Researcher: The target is a UPF0033 domain-containing protein from Nitrosomonadales, possibly just one domain of it: MTVDYDVLLDATLQDCPLPTIQTKDALDLMSSGQILKVITSKEGSVRNIRTFVANNHCELLSEFNANEGYIFMIKKL

The starting design is an 85-residue minibinder: SQMALTRAAFLVLARGYKAGLSQSTTLKPMKRMAKEFGLKVLFMELIPMPKGDATFQKITFRDKKGRLIILGVEEKEIKKAAKQL

In silico complex, binder last:
Amino acid sequence: MTVDYDVLLDATLQDCPLPTIQTKDALDLMSSGQILKVITSKEGSVRNIRTFVANNHCELLSEFNANEGYIFMIKKL
Amino acid sequence: SQMALTRAAFLVLARGYKAGLSQSTTLKPMKRMAKEFGLKVLFMELIPMPKGDATFQKITFRDKKGRLIILGVEEKEIKKAAKQL
Repeated sequence: MTVDYDVLLDATLQDCPLPTIQTKDALDLMSSGQILKVITSKEGSVRNIRTFVANNHCELLSEFNANEGYIFMIKKL
Repeated sequence: SQMALTRAAFLVLARGYKAGLSQSTTLKPMKRMAKEFGLKVLFMELIPMPKGDATFQKITFRDKKGRLIILGVEEKEIKKAAKQL
């Protein structure tokens, strides 16, 4: 079962630091309570997004591996 | 599926690059592709890389539920794919 999202960011074709920058930009255009789904594939991007979420005003709901890539579900606070 | 959309969008970008199409000219085939996925293209943007003089292509789609789908592709990946066409 997948969590619903309001915005999906496909960053699978991007290298560091773009996936993290795009995650921040996506959250900036969202309203509080909305859900961002980030799909990434590069190990460096996974670590950077995890760190970004931990240090910013957003809530990591889940992260998991899926067929389309490594996924972060992030709630804007 | 998201993987299929990503692959299709990437091909549109690579073909446009190989043919020397501008951003505005590539928008039409991107819209045609998106319609097959039940999506609308809201806009396509060229975004400068944080370092260097390269860009990445950002495409924002909207689905029937009103959700946004944002896809970014670095110019180097587009160029590389275009060479394989």

Where do they meet?

Modeller: The binder's third strand pairs, backbone to backbone, with the target strand running from Val7 to Asp10. Its first helix lies against target Leu8, Asp10 and Leu13, while binder Met49, Pro50 and Phe56 cover a target helix bearing Leu18, Ile21 and Gln22. Nothing here is measured in a lab: structures and outcomes alike are computed. Each mutant is compared with the parent, meaning the best design so far.

Researcher: Binder Gln2, in the first helix, touches target Leu8 and hydrogen-bonds to target Asp10. Met49, in the first strand, touches target Leu18. Does Gln2Trp with Met49Trp raise, lower or preserve binding?

Modeller: It lowers predicted binding. Trp2 touches target Leu8 and Ile39 but lacks the hydrogen bond, and Trp49 reaches target Leu18 and Ile21. Binder Pro50 and Gly72 lose their contacts with target Ile21 and Gln14, respectively. Added bulk may unsettle the fit, though either swap could be responsible.

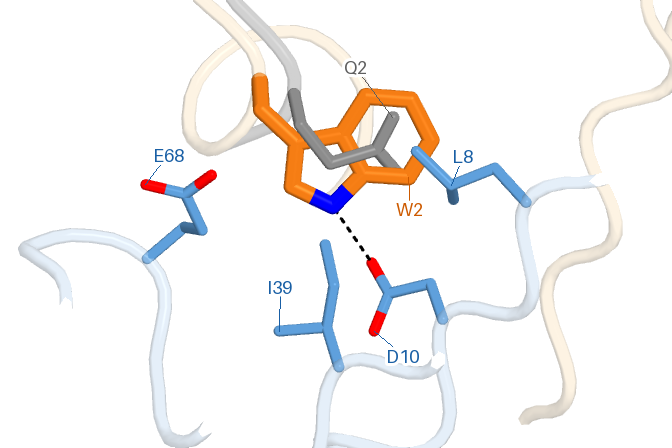
Gln2Trp near target Leu8, Asp10, Ile39 and Glu68, with the old side chain gray, the new one orange and the target's residues blue. Here and below, any dashes link polar atoms that lie close in one sampled model; only those that persist from model to model count as bonds in the text.

Researcher: In the binder's third strand, Ile70 rests against target Val7 and Leu9 and pairs with the backbone of target Leu8 and Asp10. Gly72's backbone bonds to target Gln14. Does Ile70His with Gly72Arg leave binding intact?

Modeller: No, it severely impairs predicted binding. No reliable placement of the binder emerges, so there are no new contacts to read. A polar ring among hydrophobic groups, a long side chain replacing glycine, or both may disrupt the strand pairing.

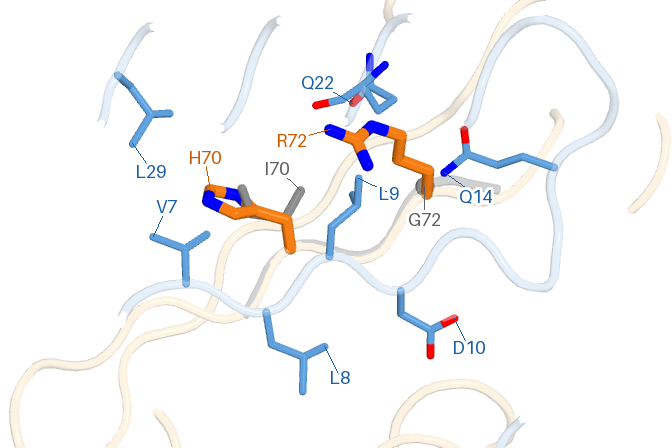
Ile70His and Gly72Arg laid onto the parent's pose, beside target Val7 through Asp10, Gln14 and Gln22.

Researcher: What does Met49Ile with Gly52Tyr do to binding? Binder Met49 touches target Leu18, and Gly52, in a binder loop, has no consistent partner.

Modeller: It strengthens predicted binding, and this mutant becomes the parent. Ile49 still touches target Leu18, and Tyr52 lies against target Pro17 and Ile21, while binder Pro50 leaves Ile21 and binder Gly72 loses its bond to target Gln14. The ring plausibly covers more hydrophobic surface, but the swaps' contributions can't be separated.

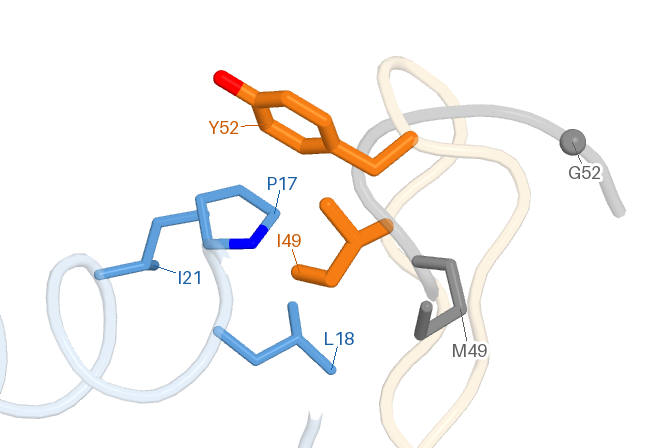
Met49Ile and Gly52Tyr beside target Pro17, Leu18 and Ile21.

Researcher: On the binder's third strand, Arg67 touches target Tyr5 and Asp6, and Ile70 touches target Val7 and Leu9. Does Arg67Met with Ile70Leu raise, lower or preserve binding?

Modeller: It lowers it in the prediction. Met67 keeps target Tyr5 but loses Asp6. Leu70 retains the old contacts and adds target Ala26. The cost could come from removing a positive charge near acidic target residues, or from replacing isoleucine, whose branching suits a strand.

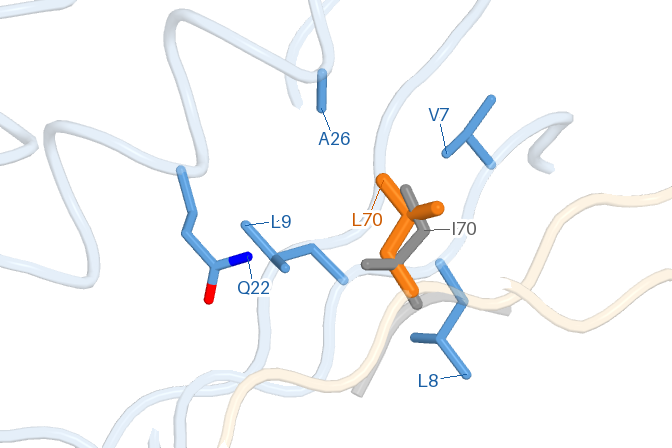
Ile70Leu among target Val7, Leu8, Leu9, Gln22 and Ala26.

Researcher: The parent's Ile49 sits against target Leu18. Does Ile49Trp alone leave binding intact?

Modeller: No, it impairs modelled binding. Trp49 touches both Leu18 and Ile21 of the target, and binder Gly72 regains its bond to target Gln14, so the contacts don't explain the drop. The ring may be too large to settle comfortably here.

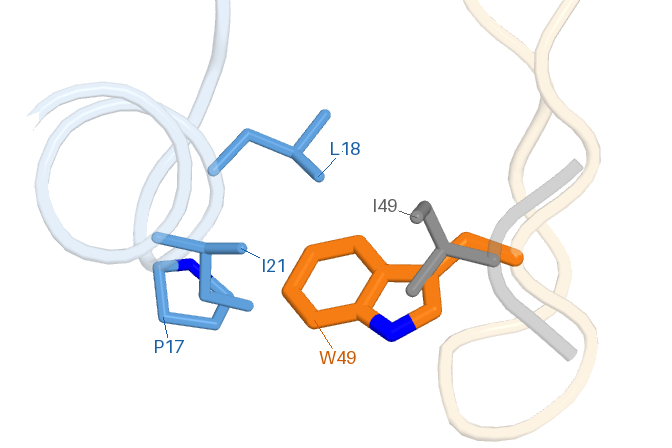
Ile49Trp beside target Pro17, Leu18 and Ile21.

Researcher: Binder Ile69, in the third strand, leans on target Leu8. What does Ile69Arg do to binding?

Modeller: It weakens predicted binding. Arg69 only grazes target Tyr5 and Leu8. A flexible, charged side chain probably covers that leucine less well than a compact hydrophobic one.

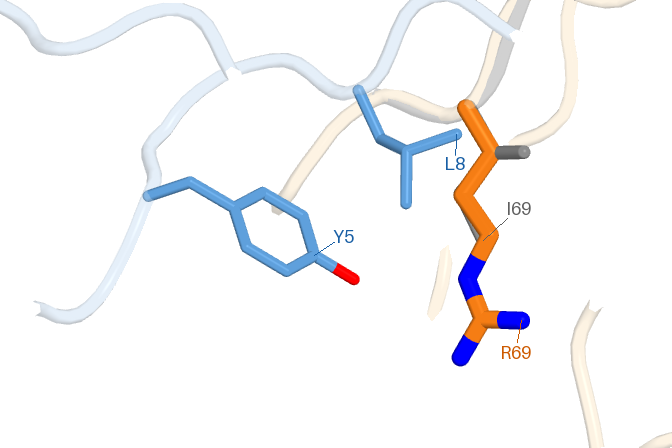
Ile69Arg near target Tyr5 and Leu8.

Researcher: Back to binder Gln2, which meets target Leu8 and Asp10. Does Gln2Asp raise, lower or preserve binding?

Modeller: It roughly preserves predicted binding, and the parent stays. Asp2 keeps target Leu8 and trades the Asp10 bond for a hydrogen bond to target Tyr5 and a salt bridge with target Lys37. It also approaches the like charge of target Glu68, and neighbouring helix contacts rearrange. Gains and losses may cancel.

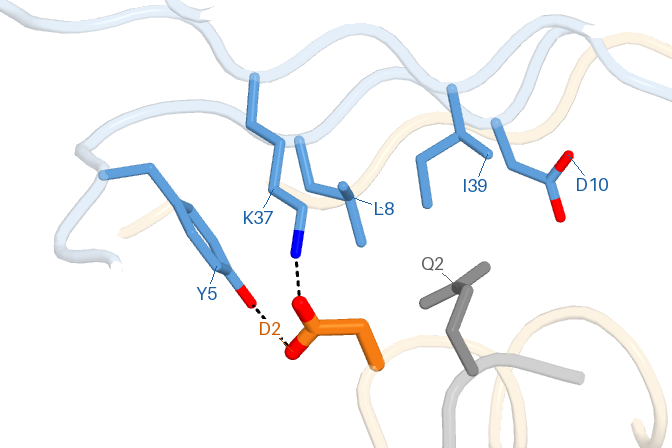
Gln2Asp among target Tyr5, Leu8, Asp10, Lys37 and Ile39.

Researcher: Binder Gln2 and Ile69 both touch target Leu8, with Gln2 also bonding to target Asp10. Does Gln2Arg with Ile69Val leave binding intact?

Modeller: No, binding is predicted to suffer. Arg2 lies against target Leu8, Ile39 and Glu68 without the hydrogen bond, and Val69 still reaches Leu8. The missing bond or valine's smaller surface could account for it.

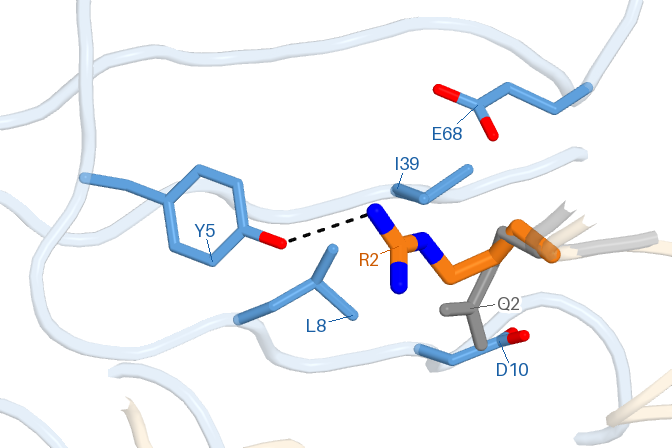
Gln2Arg among target Tyr5, Leu8, Asp10, Ile39 and Glu68.

Researcher: In this parent, Gly72 pairs with the backbone of target Asp10. What does Gly72Arg alone do to binding?

Modeller: It greatly weakens predicted binding. Arg72 hydrogen-bonds to target Gln14 and Gln22 and forms a salt bridge with target Asp25, but binder Glu74 loses its contact with target Gln14 and its bond to the target's Asp15 backbone. Making room for arginine probably distorts this end of the strand, costing more than the new bonds return.

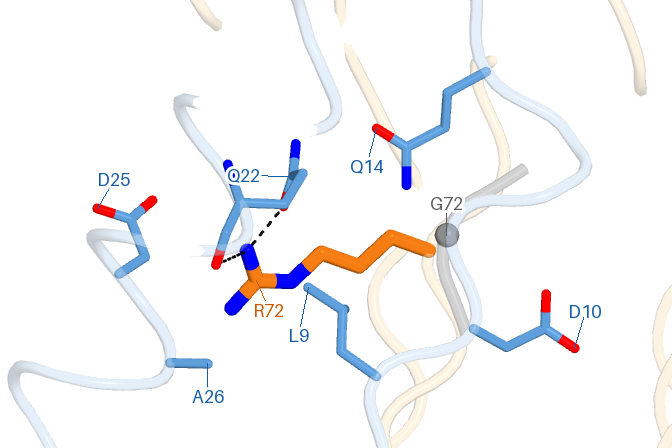
Gly72Arg among target Leu9, Asp10, Gln14, Gln22 and Asp25.

Researcher: Binder Arg67 lies against target Tyr5 and Asp6. Does Arg67Lys raise, lower or preserve binding?

Modeller: It preserves computed binding, more or less, and isn't carried forward. Lys67 keeps target Tyr5 and forms a salt bridge with target Asp4. Either long, positive side chain seems to suit this acidic stretch.

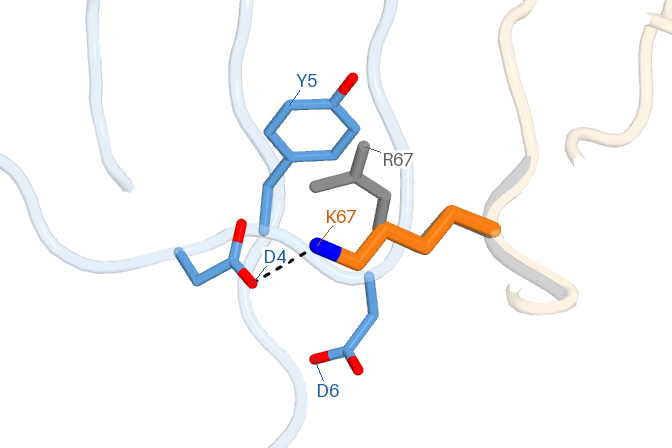
Arg67Lys beside target Asp4, Tyr5 and Asp6.

Researcher: Lys58, in the binder's second strand, just brushes target Gln22. Does Lys58His leave binding intact?

Modeller: No, predicted binding falls sharply. His58 hydrogen-bonds to target Gln22, while target Gln14 gains a bond to binder Gly72 and loses contact with binder Glu74. These small shifts don't explain so large a loss.

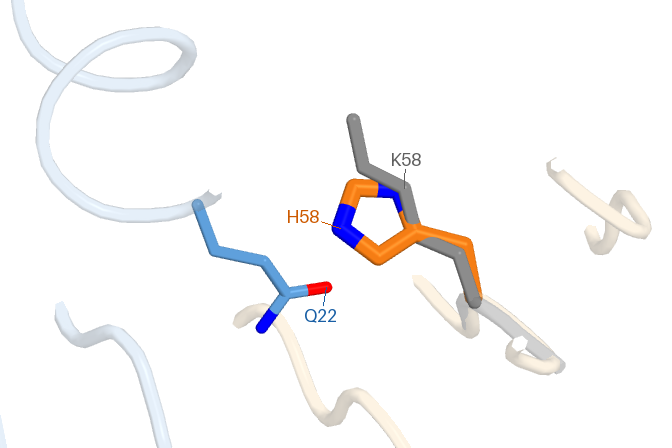
Lys58His beside target Gln22.

Researcher: What does Ile49Asp do to binding, where the binder's isoleucine meets target Leu18?

Modeller: It weakens modelled binding. Asp49 hardly reaches target Leu18 and Ile21. A short, charged side chain is probably a poor partner for these hydrophobic groups, since it is costly to strip of water.

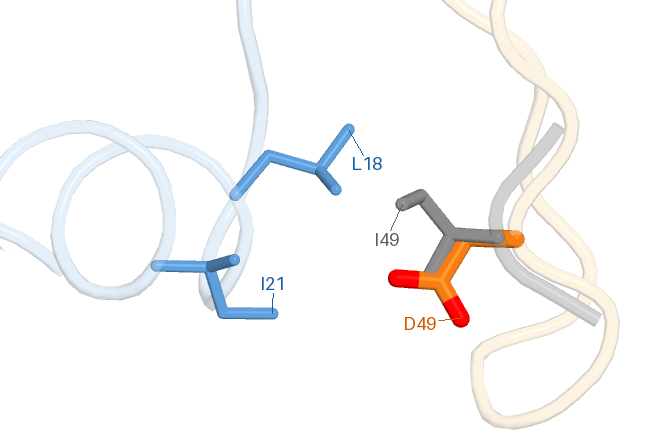
Ile49Asp near target Leu18 and Ile21.

Researcher: Lys76, in the binder's third helix, forms a salt bridge with target Asp15. Does Lys76His raise, lower or preserve binding?

Modeller: It is predicted to roughly preserve it, and the parent keeps lysine. His76 makes only glancing contact with target Asp15. The salt bridge apparently contributes little, as is common where water competes for the charges.

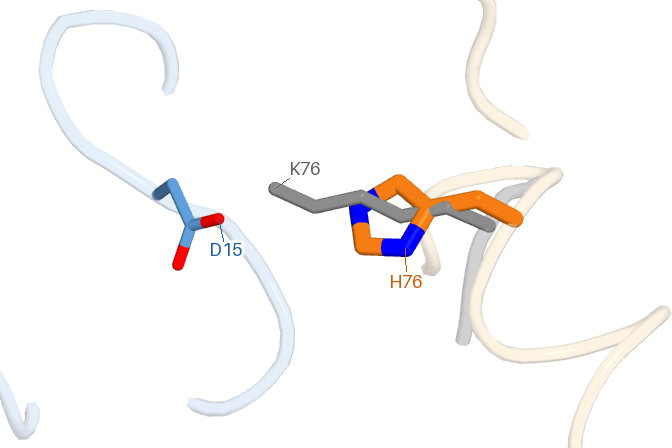
Lys76His near target Asp15.

Researcher: Does Gln2Glu leave binding intact? That is again the binder glutamine touching target Leu8 and bonding to target Asp10.

Modeller: No, it impairs predicted binding. Glu2 touches target Leu8 and Ile39, bridges to target Lys37 and sits near target Glu68, with the Asp10 bond gone. Aspartate is tolerated here, so charge alone isn't the explanation. Glutamate lacks aspartate's hydrogen bond to target Tyr5, which may leave the loss uncompensated.

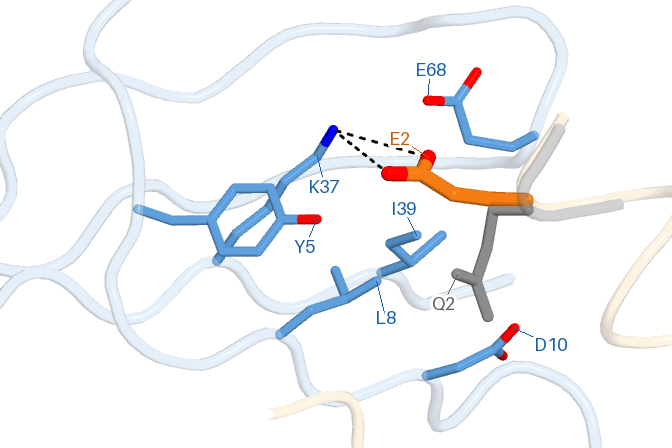
Gln2Glu among target Tyr5, Leu8, Asp10, Lys37, Ile39 and Glu68.

Researcher: Leu68, in the binder's third strand, touches target Val7 and pairs with the backbone of target Asp6 and Leu8. What does Leu68Pro do to binding?

Modeller: It weakens it, by prediction. Pro68 keeps target Val7 and Leu8 but loses the Asp6 bond, consistent with proline having no backbone amide hydrogen. Binder Ile70, Gly72 and Glu74 also lose contacts, suggesting that the disturbance travels along the strand.

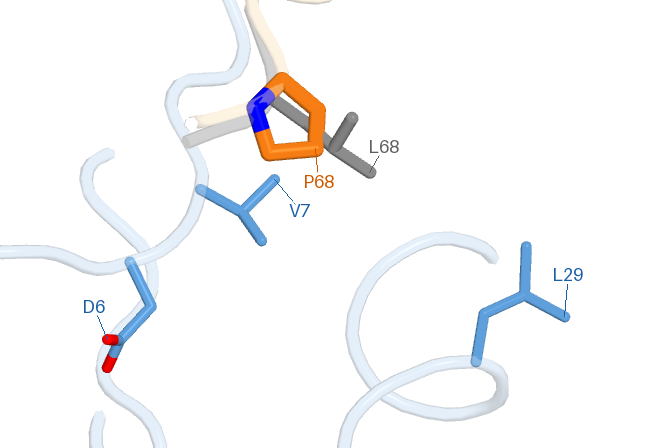
Leu68Pro beside target Asp6, Val7 and Leu29.

Researcher: Take that same binder leucine, with its strand pairing and its contact with target Val7. Does Leu68Ala raise, lower or preserve binding?

Modeller: It lowers predicted binding. Ala68 retains the backbone bonds and still touches target Val7. That suggests the side chain matters too, with leucine burying more hydrophobic surface than a methyl group can.

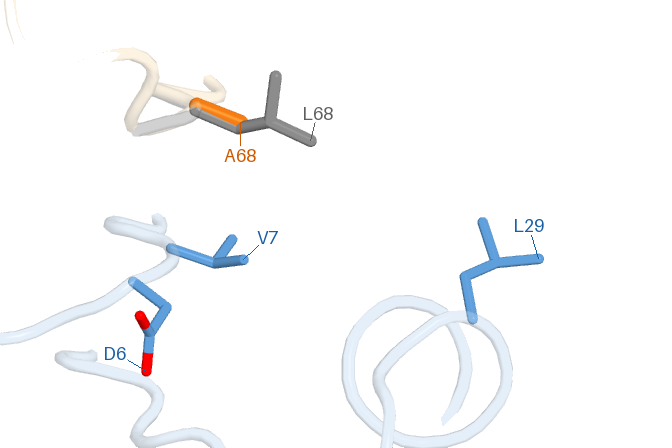
Leu68Ala beside target Asp6, Val7 and Leu29.

Researcher: Phe10, in the binder's first helix, rests on target Leu13. Does Phe10Leu leave binding intact?

Modeller: Yes, and it improves predicted binding, so this mutant becomes the parent. Leu10 keeps the contact with target Leu13, which binder Glu77 now reaches too. The smaller side chain may let the binder close more snugly around that leucine.

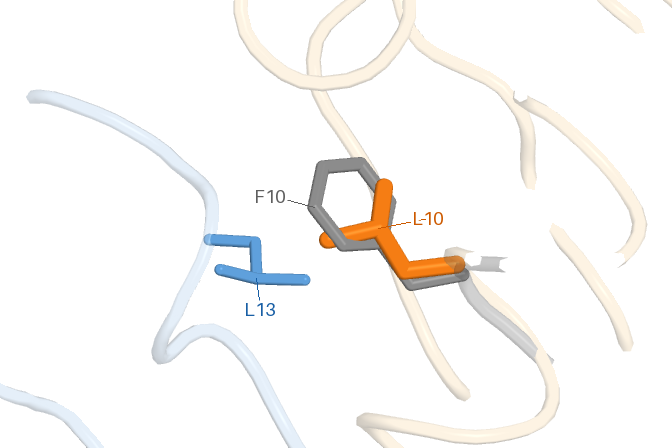
Phe10Leu beside target Leu13.

Researcher: Binder Gln2 touches target Leu8 and Asp10, hydrogen-bonding to the latter. Phe56, in the binder's second strand, covers target Leu18 and Gln22. What does Gln2Arg with Phe56Ser do to binding?

Modeller: It weakens predicted binding drastically, and the binder shifts position. Arg2 touches target Leu8 and bonds to target Tyr5, while Ser56 has only a backbone hydrogen bond to target Gln22. Binder Arg7 gains a salt bridge with target Asp10, but binder Thr6 and Leu10 come away from target Leu13. Losing the ring may remove an anchor, though Arg2 could share the blame.

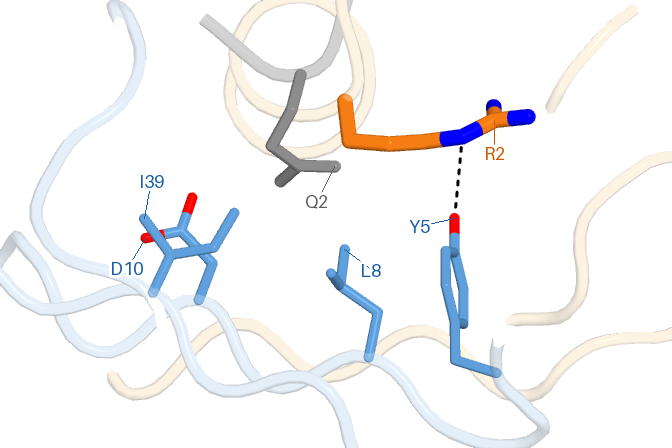
Gln2Arg among target Tyr5, Leu8, Asp10 and Ile39.

Researcher: Which design comes out best overall?

Modeller: The one carrying Phe10Leu, Met49Ile and Gly52Tyr. It ranks far above the start in predicted binding, with a confidently modelled interface. Its sequence is: SQMALTRAALLVLARGYKAGLSQSTTLKPMKRMAKEFGLKVLFMELIPIPKYDATFQKITFRDKKGRLIILGVEEKEIKKAAKQL

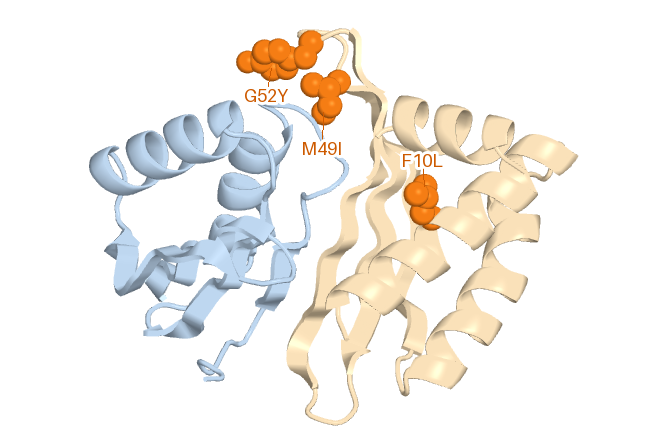
The whole final complex, with the target pale blue, the binder pale orange and the side chains changed by Phe10Leu, Met49Ile and Gly52Tyr as orange spheres.

Researcher: So what does this target want from a binder?

Modeller: The predictions favor an undisturbed binder strand, from position 68 to 74, paired with the target's backbone. They prefer hydrophobic Leu68, Ile69 and Ile70 against target Val7, Leu8 and Leu9, and glycine over arginine at 72. Proline or alanine at 68 and arginine at 69 are best avoided.

Beside that strand, they favor hydrophobic cover of the right size. Target Leu13 does better with leucine than phenylalanine at binder position 10. The target's Pro17, Leu18 and Ile21 are covered by binder Tyr52 and Phe56, although neither position is changed on its own. At binder position 49, isoleucine beats tryptophan and aspartate, even though it isn't among the final design's steady contacts.

Among the binder's polar positions, the predictions accept glutamine or aspartate at 2, arginine or lysine at 67, and lysine or histidine at 76. They disfavor glutamate at 2 and, strongly, histidine at 58. No mutant with a new salt bridge improves on its parent, so they favor keeping strand pairing and a close hydrophobic fit ahead of adding charge pairs.